# Substitutions in a minibinder against an ASCH domain protein

A glutamate on a loop stands out in this site, a negative charge in the company of leucine, histidine and tyrosine side chains. It belongs to our target, a bacterial ASCH domain-containing protein. All binding outcomes here are predicted from models of the target–binder complex, and neither they nor the structures are measured.

Target sequence: MTDIAERWWQALRRDRPDLALPEQYDLWYFGDSEDLARELLELVLAGTKTATAGLVWGADEAGTPKPGGYSLITDFDGTPRCVLQTMEVRVLPFDRVDAAFAHDEGEDDRSLASWREAHWSYFGRRCAELGREPTLDMPVFCERFRLVYPQPRG

Starting minibinder, 87 residues: LELDEVARLTDAEIAMNSLHLYVFERVGDEWEPVAGPRRLDPRQIRALSSEEDLAELVREVLREAGVEPPEDLSGYRARVVLLRPRY

Each round makes substitutions in the current lead, the best binder so far, and compares the result with it. The starting design is the first lead, although modeling cannot place it reliably on the target.

## Round 1: R77H

R77H, in the binder's third strand, leaves the ranking about the same. Neither the arginine nor the histidine version docks convincingly, so there are no contacts to interpret. The starting design remains the current lead.

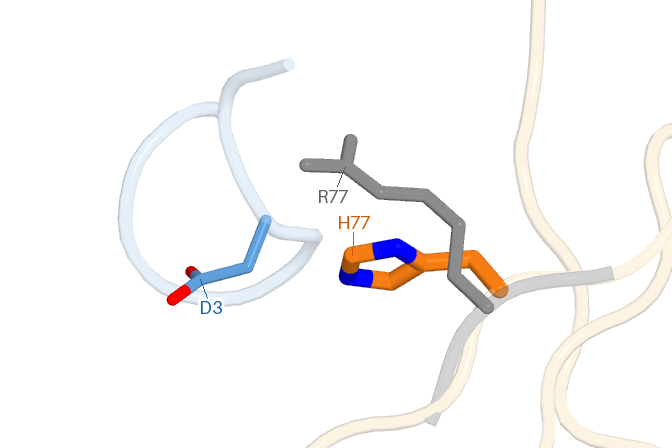
R77H near target Asp3, with the old binder laid onto the new pose, the old side chain in gray, the new one in orange and target residues in blue. In every panel, a dashed line is a polar contact in that particular model; the description keeps to bonds found in a majority of the models.

## Round 2: M16L and Y87R

M16L with Y87R ranks better and becomes the current lead. A defined pose now emerges. Leu16, in the binder's first helix, rests against target Trp57 and Leu130.

Arg87, the binder's last residue, lies against target Leu36, Ala118, His119 and Tyr122 and forms a salt bridge with Glu107, though the positive Arg125 is also close. Its backbone hydrogen-bonds to target Lys49, Thr52 and Ala53. Arginine plausibly suits this pocket because a long aliphatic stem carries its charge to the glutamate, but the two substitutions share the credit.

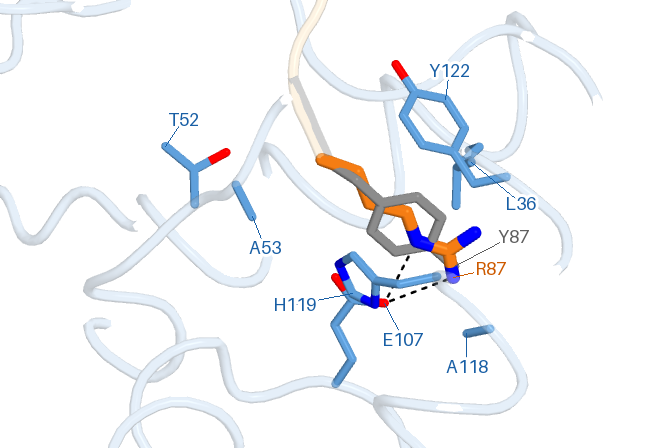
Y87R among target Leu36, Thr52, Ala53, Glu107, Ala118, His119 and Tyr122.

## Round 3: R84A and P85N

Together, R84A and P85N are predicted to impair binding. In the lead's tail, Arg84 hydrogen-bonds to the backbone of target Ala62, and Pro85 touches target Tyr29. The variant has no dependable pose and is dropped. Losing arginine's reach or proline's rigidity could be responsible.

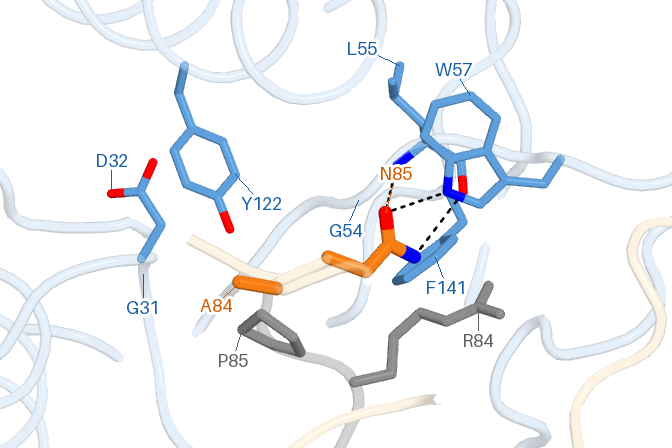
R84A and P85N with target Gly31, Asp32, Gly54, Leu55, Trp57, Tyr122 and Phe141.

## Round 4: R84Y and R87L

The pair R84Y and R87L ranks worse, so the lead stays. Again the binder cannot be placed with confidence. Leucine cannot reproduce the salt bridge to target Glu107, but Arg84's contact with target Ala62 is also at stake, leaving the cause unresolved.

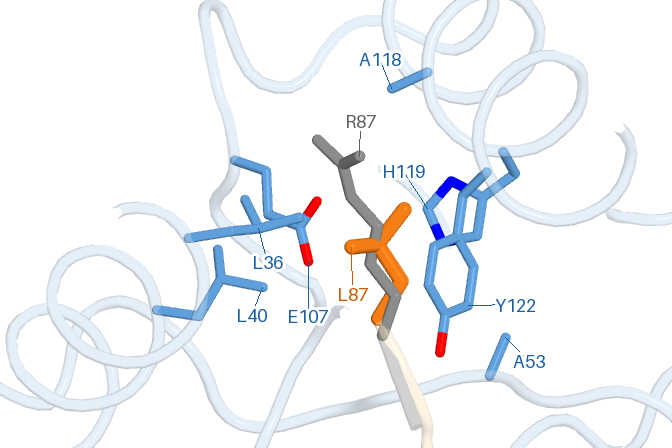
R87L with target Leu36, Leu40, Ala53, Glu107, Ala118, His119 and Tyr122.

## Round 5: F24Y and P85L

F24Y and P85L are predicted to be tolerated, with no gain to displace the lead. On the binder's first strand, Phe24 covers target Met1, Thr2 and Asp3, whereas tyrosine misses Thr2. Leucine at 85 trades target Tyr29 for Arg126. Elsewhere, binder Arg46 gains a salt bridge to target Glu129 while binder His20 stops packing on target Asp77. Gains and losses may simply balance.

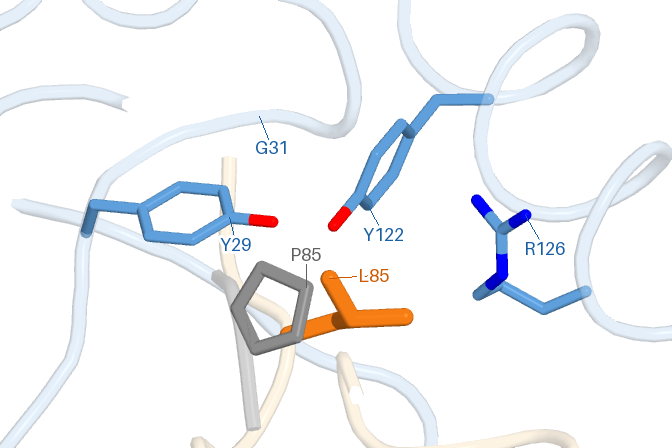
P85L beside target Tyr29, Gly31, Tyr122 and Arg126.

## Round 6: H20F

H20F is predicted to improve binding and is carried forward. His20, on the binder's first strand, contacts target Asp77 and hydrogen-bonds to its backbone. Phenylalanine gives up that bond but lies across both Asp77 and Gly78. The gain comes even though binder Arg39 loses its salt bridge to Asp77. Because this substitution is made alone, we can infer that the exposed surface around the glycine favors a nonpolar ring over histidine.

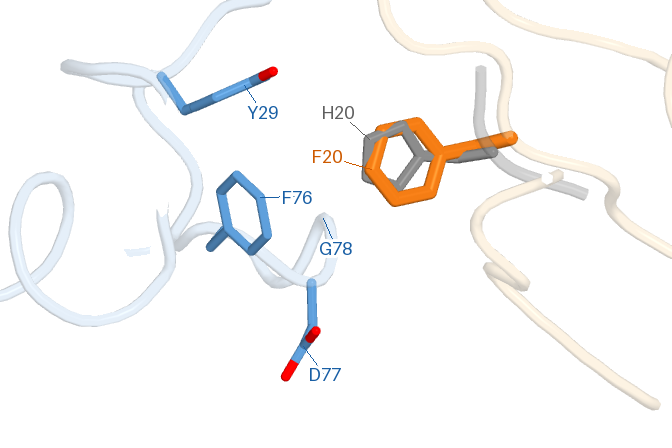
H20F with target Tyr29, Phe76, Asp77 and Gly78.

## Round 7: Y22I and R39K

Combining Y22I with R39K ranks far worse and is discarded. In the lead, strand residue Tyr22 meets target Asp3 and Ile4, while loop residue Arg39 leans on target Phe76 and hydrogen-bonds to its backbone. No reliable pose survives. Both the aromatic ring and the guanidinium group offer flat surfaces that their replacements lack, and either might matter.

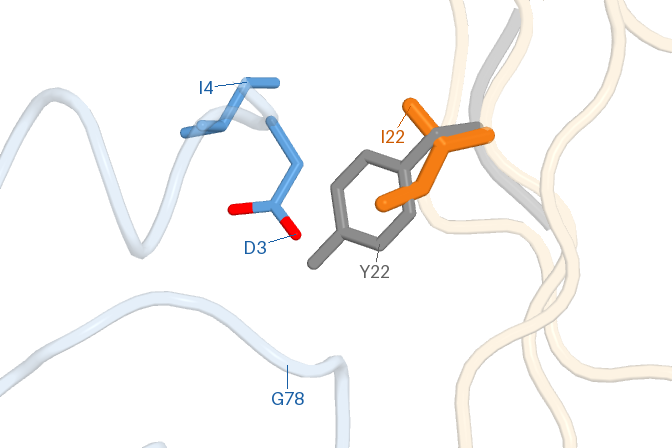
Y22I near target Asp3, Ile4 and Gly78, with the variant laid onto the earlier design's pose.

## Round 8: A15Q and P33Q

A15Q and P33Q are predicted to be advantageous, giving a new lead. In the binder's first helix, position 15 shifts from target Glu129 to Leu130. In its second strand, Pro33 sits against target Ile4 and Arg7, whereas glutamine hydrogen-bonds to the Ile4 backbone. Binder Arg79 also gains a salt bridge to target Asp3, while binder Glu32 loses one to target Arg7. The new polar contacts may outweigh the losses.

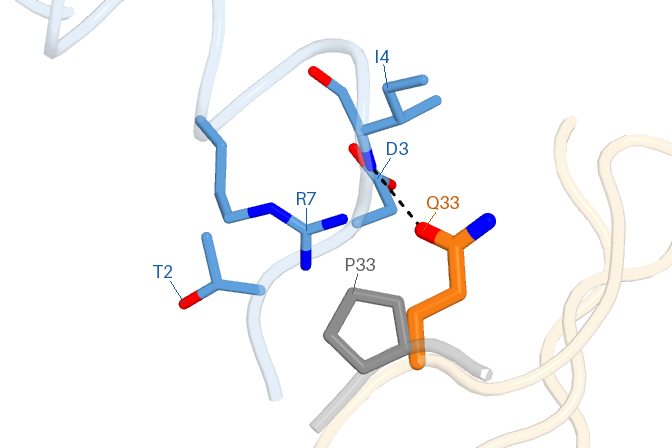
P33Q with target Thr2, Asp3, Ile4 and Arg7.

## Round 9: P85T and R87E

P85T with R87E is predicted to be severely damaging, and the lead holds. Threonine keeps the contact with target Tyr29 and adds a hydrogen bond to Tyr122. Glutamate keeps the backbone bonds at position 87, but loses packing on target Leu36, Ala118 and His119 and puts a negative charge beside Glu107. Exchanging attraction for repulsion is the likeliest explanation, though it is not tested alone.

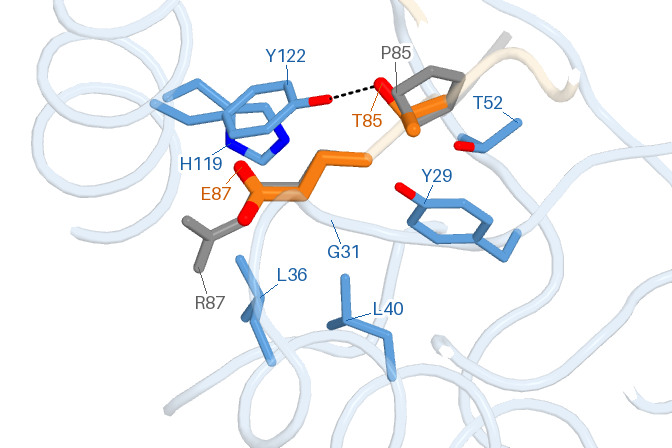
P85T and R87E with target Tyr29, Gly31, Leu36, Leu40, Thr52, His119 and Tyr122.

## Round 10: F24Y and R87Y

With F24Y and R87Y, the design ranks far worse and is set aside. Tyr24 again misses target Thr2. Tyr87 still packs extensively in the pocket, but has neither the salt bridge to target Glu107 nor the backbone bond to Lys49. Since F24Y was part of a tolerated pair on an earlier lead, suspicion falls on position 87, where bulk apparently cannot replace charge.

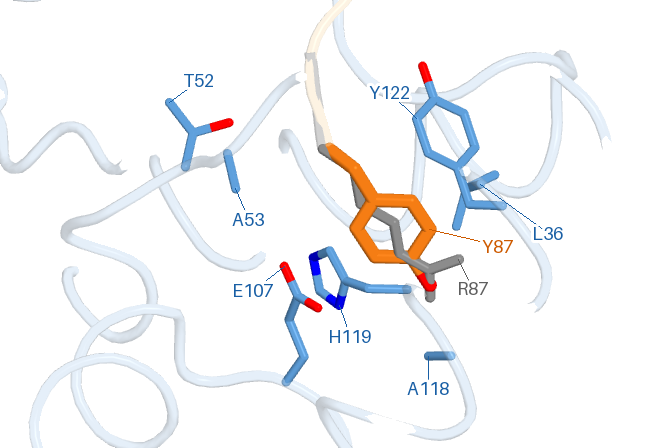
R87Y among target Leu36, Thr52, Ala53, Glu107, Ala118, His119 and Tyr122.

## Round 11: Q15A and R86K

Q15A plus R86K ranks better and takes over as the current lead. The restored alanine returns from target Leu130 to Glu129. In the tail, lysine preserves arginine's packing on target Trp28, Thr52 and Phe141, its salt bridge to Glu143 and its backbone bonds to Tyr29 and Gly31. It gives up target Asp26 and Pro65, while binder Pro85 gains target Arg126.

The contacts do not clearly explain the improvement. The reversion does suggest that Gln15 was dispensable in round 8.

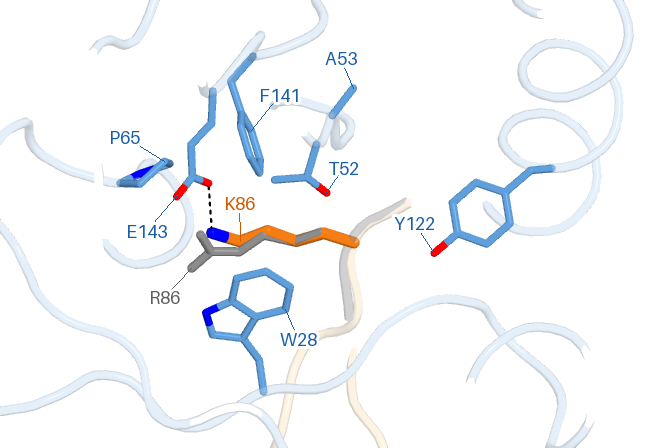
R86K with target Trp28, Thr52, Ala53, Pro65, Tyr122, Phe141 and Glu143.

## Round 12: L83Y and R87S

L83Y and R87S are predicted to impair binding greatly, and neither is kept. At position 83, in the third strand, tyrosine loses leucine's contact with target Trp28 and reaches Thr74 and Gly78. Ser87 retains the backbone bonds and hydrogen-bonds to target His119, but lacks the Glu107 salt bridge and most of the packing. Backbone anchoring alone seems insufficient, although Tyr83 may share the blame.

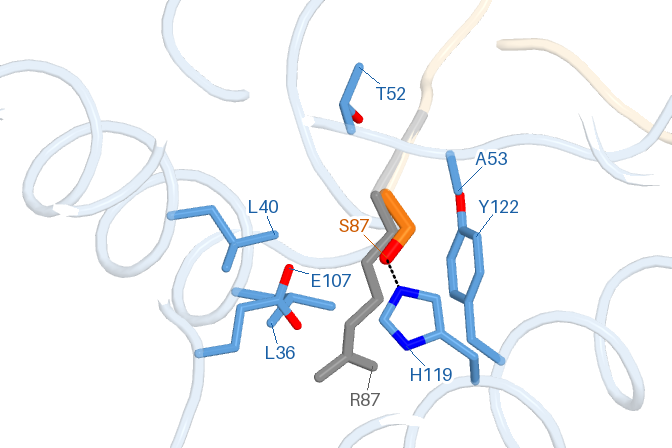
R87S with target Leu36, Leu40, Thr52, Ala53, Glu107, His119 and Tyr122.

## Round 13: R77L and P85G

The R77L and P85G variant ranks far worse, leaving the lead in place. Leucine touches target Met1 as arginine does. Glycine, however, only grazes target Tyr29, Gly31 and Tyr122, where proline packs against Tyr29 and Arg126. Lost packing and a floppier tail are plausible causes, but a cost from R77L cannot be excluded.

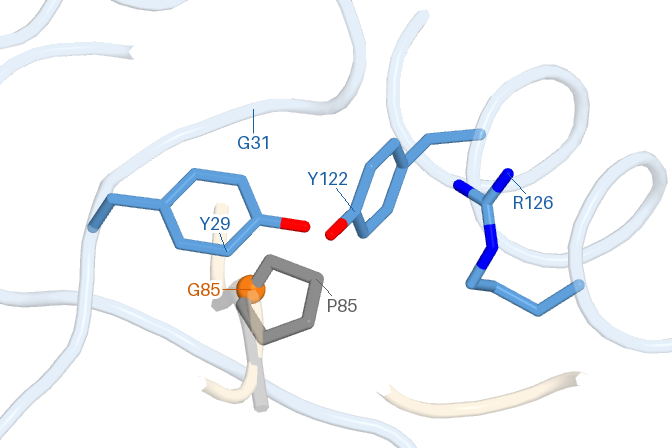
P85G beside target Tyr29, Gly31, Tyr122 and Arg126.

## Round 14: P85Q and K86R

P85Q with K86R is predicted to be damaging and is not adopted. Glutamine adds hydrogen bonds to target Tyr29 and Tyr122, and arginine regains the salt bridge to target Asp26. Meanwhile, Arg86 lacks lysine's packing on target Thr52, and binder Leu83 loses target Trp28. Extra polar contacts do not guarantee a better design, perhaps because their groups must first shed water.

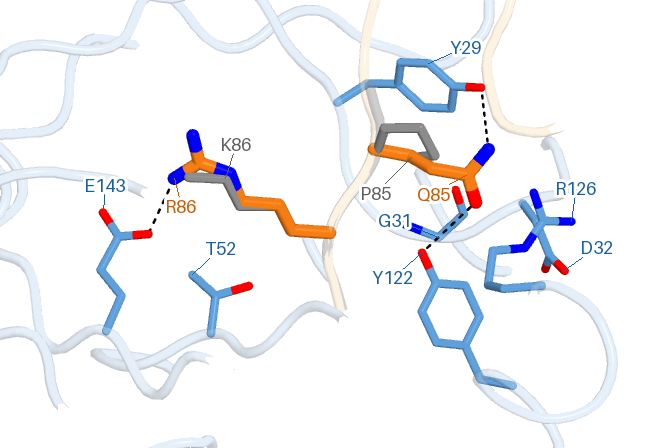
P85Q and K86R with target Tyr29, Gly31, Asp32, Thr52, Tyr122, Arg126 and Glu143.

## Round 15: Q44E

Q44E ranks worse, so Gln44 stays. Neither residue at this position in the binder's second helix makes lasting contact with the target. Binder Pro85 loses its packing on target Arg126, and binder Arg87 its packing on target Glu107, but any link to the added charge is unclear.

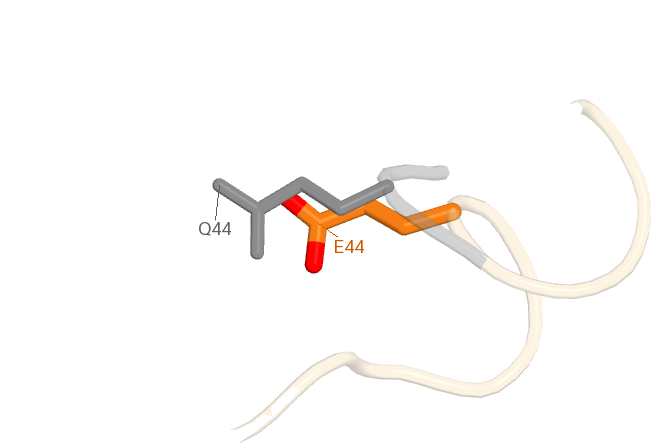
Q44E, with no target residue close enough to be drawn.

## What the target asks of a binder

The best design is the lead from round 11, carrying M16L, H20F, P33Q, R86K and Y87R. It ranks far better than the start and has a confidently predicted interface.

Final sequence: LELDEVARLTDAEIALNSLFLYVFERVGDEWEQVAGPRRLDPRQIRALSSEEDLAELVREVLREAGVEPPEDLSGYRARVVLLRPKR

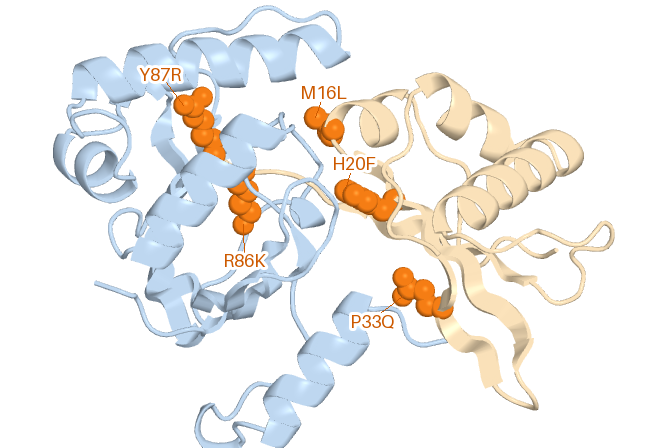
The final complex, with the target in pale blue, the binder in pale orange and side chains that differ from the start as orange spheres.

The predictions favor a binder tail held by backbone hydrogen bonds and long, positive side chains. Arg87 fills the pocket at target Glu107, and Lys86 lies on target Trp28 and Phe141 while pairing with Glu143. Nonpolar Leu83 and Pro85 support them against target Tyr29.

Beyond the tail, the models favor binder Leu16 against target Trp57 and Leu130, and a nonpolar ring at position 20 over target Asp77 and Gly78. The target's N-terminus is met by the binder's aromatic Tyr22 and Phe24, hydrogen-bonding Gln33 and positive Arg79.

The predictions argue against neutral or acidic residues at binder position 87, glycine at 85, glutamate at 44, and replacing Tyr22 and Arg39 together. Most of this evidence comes from paired substitutions, so the individual preferences remain inferences.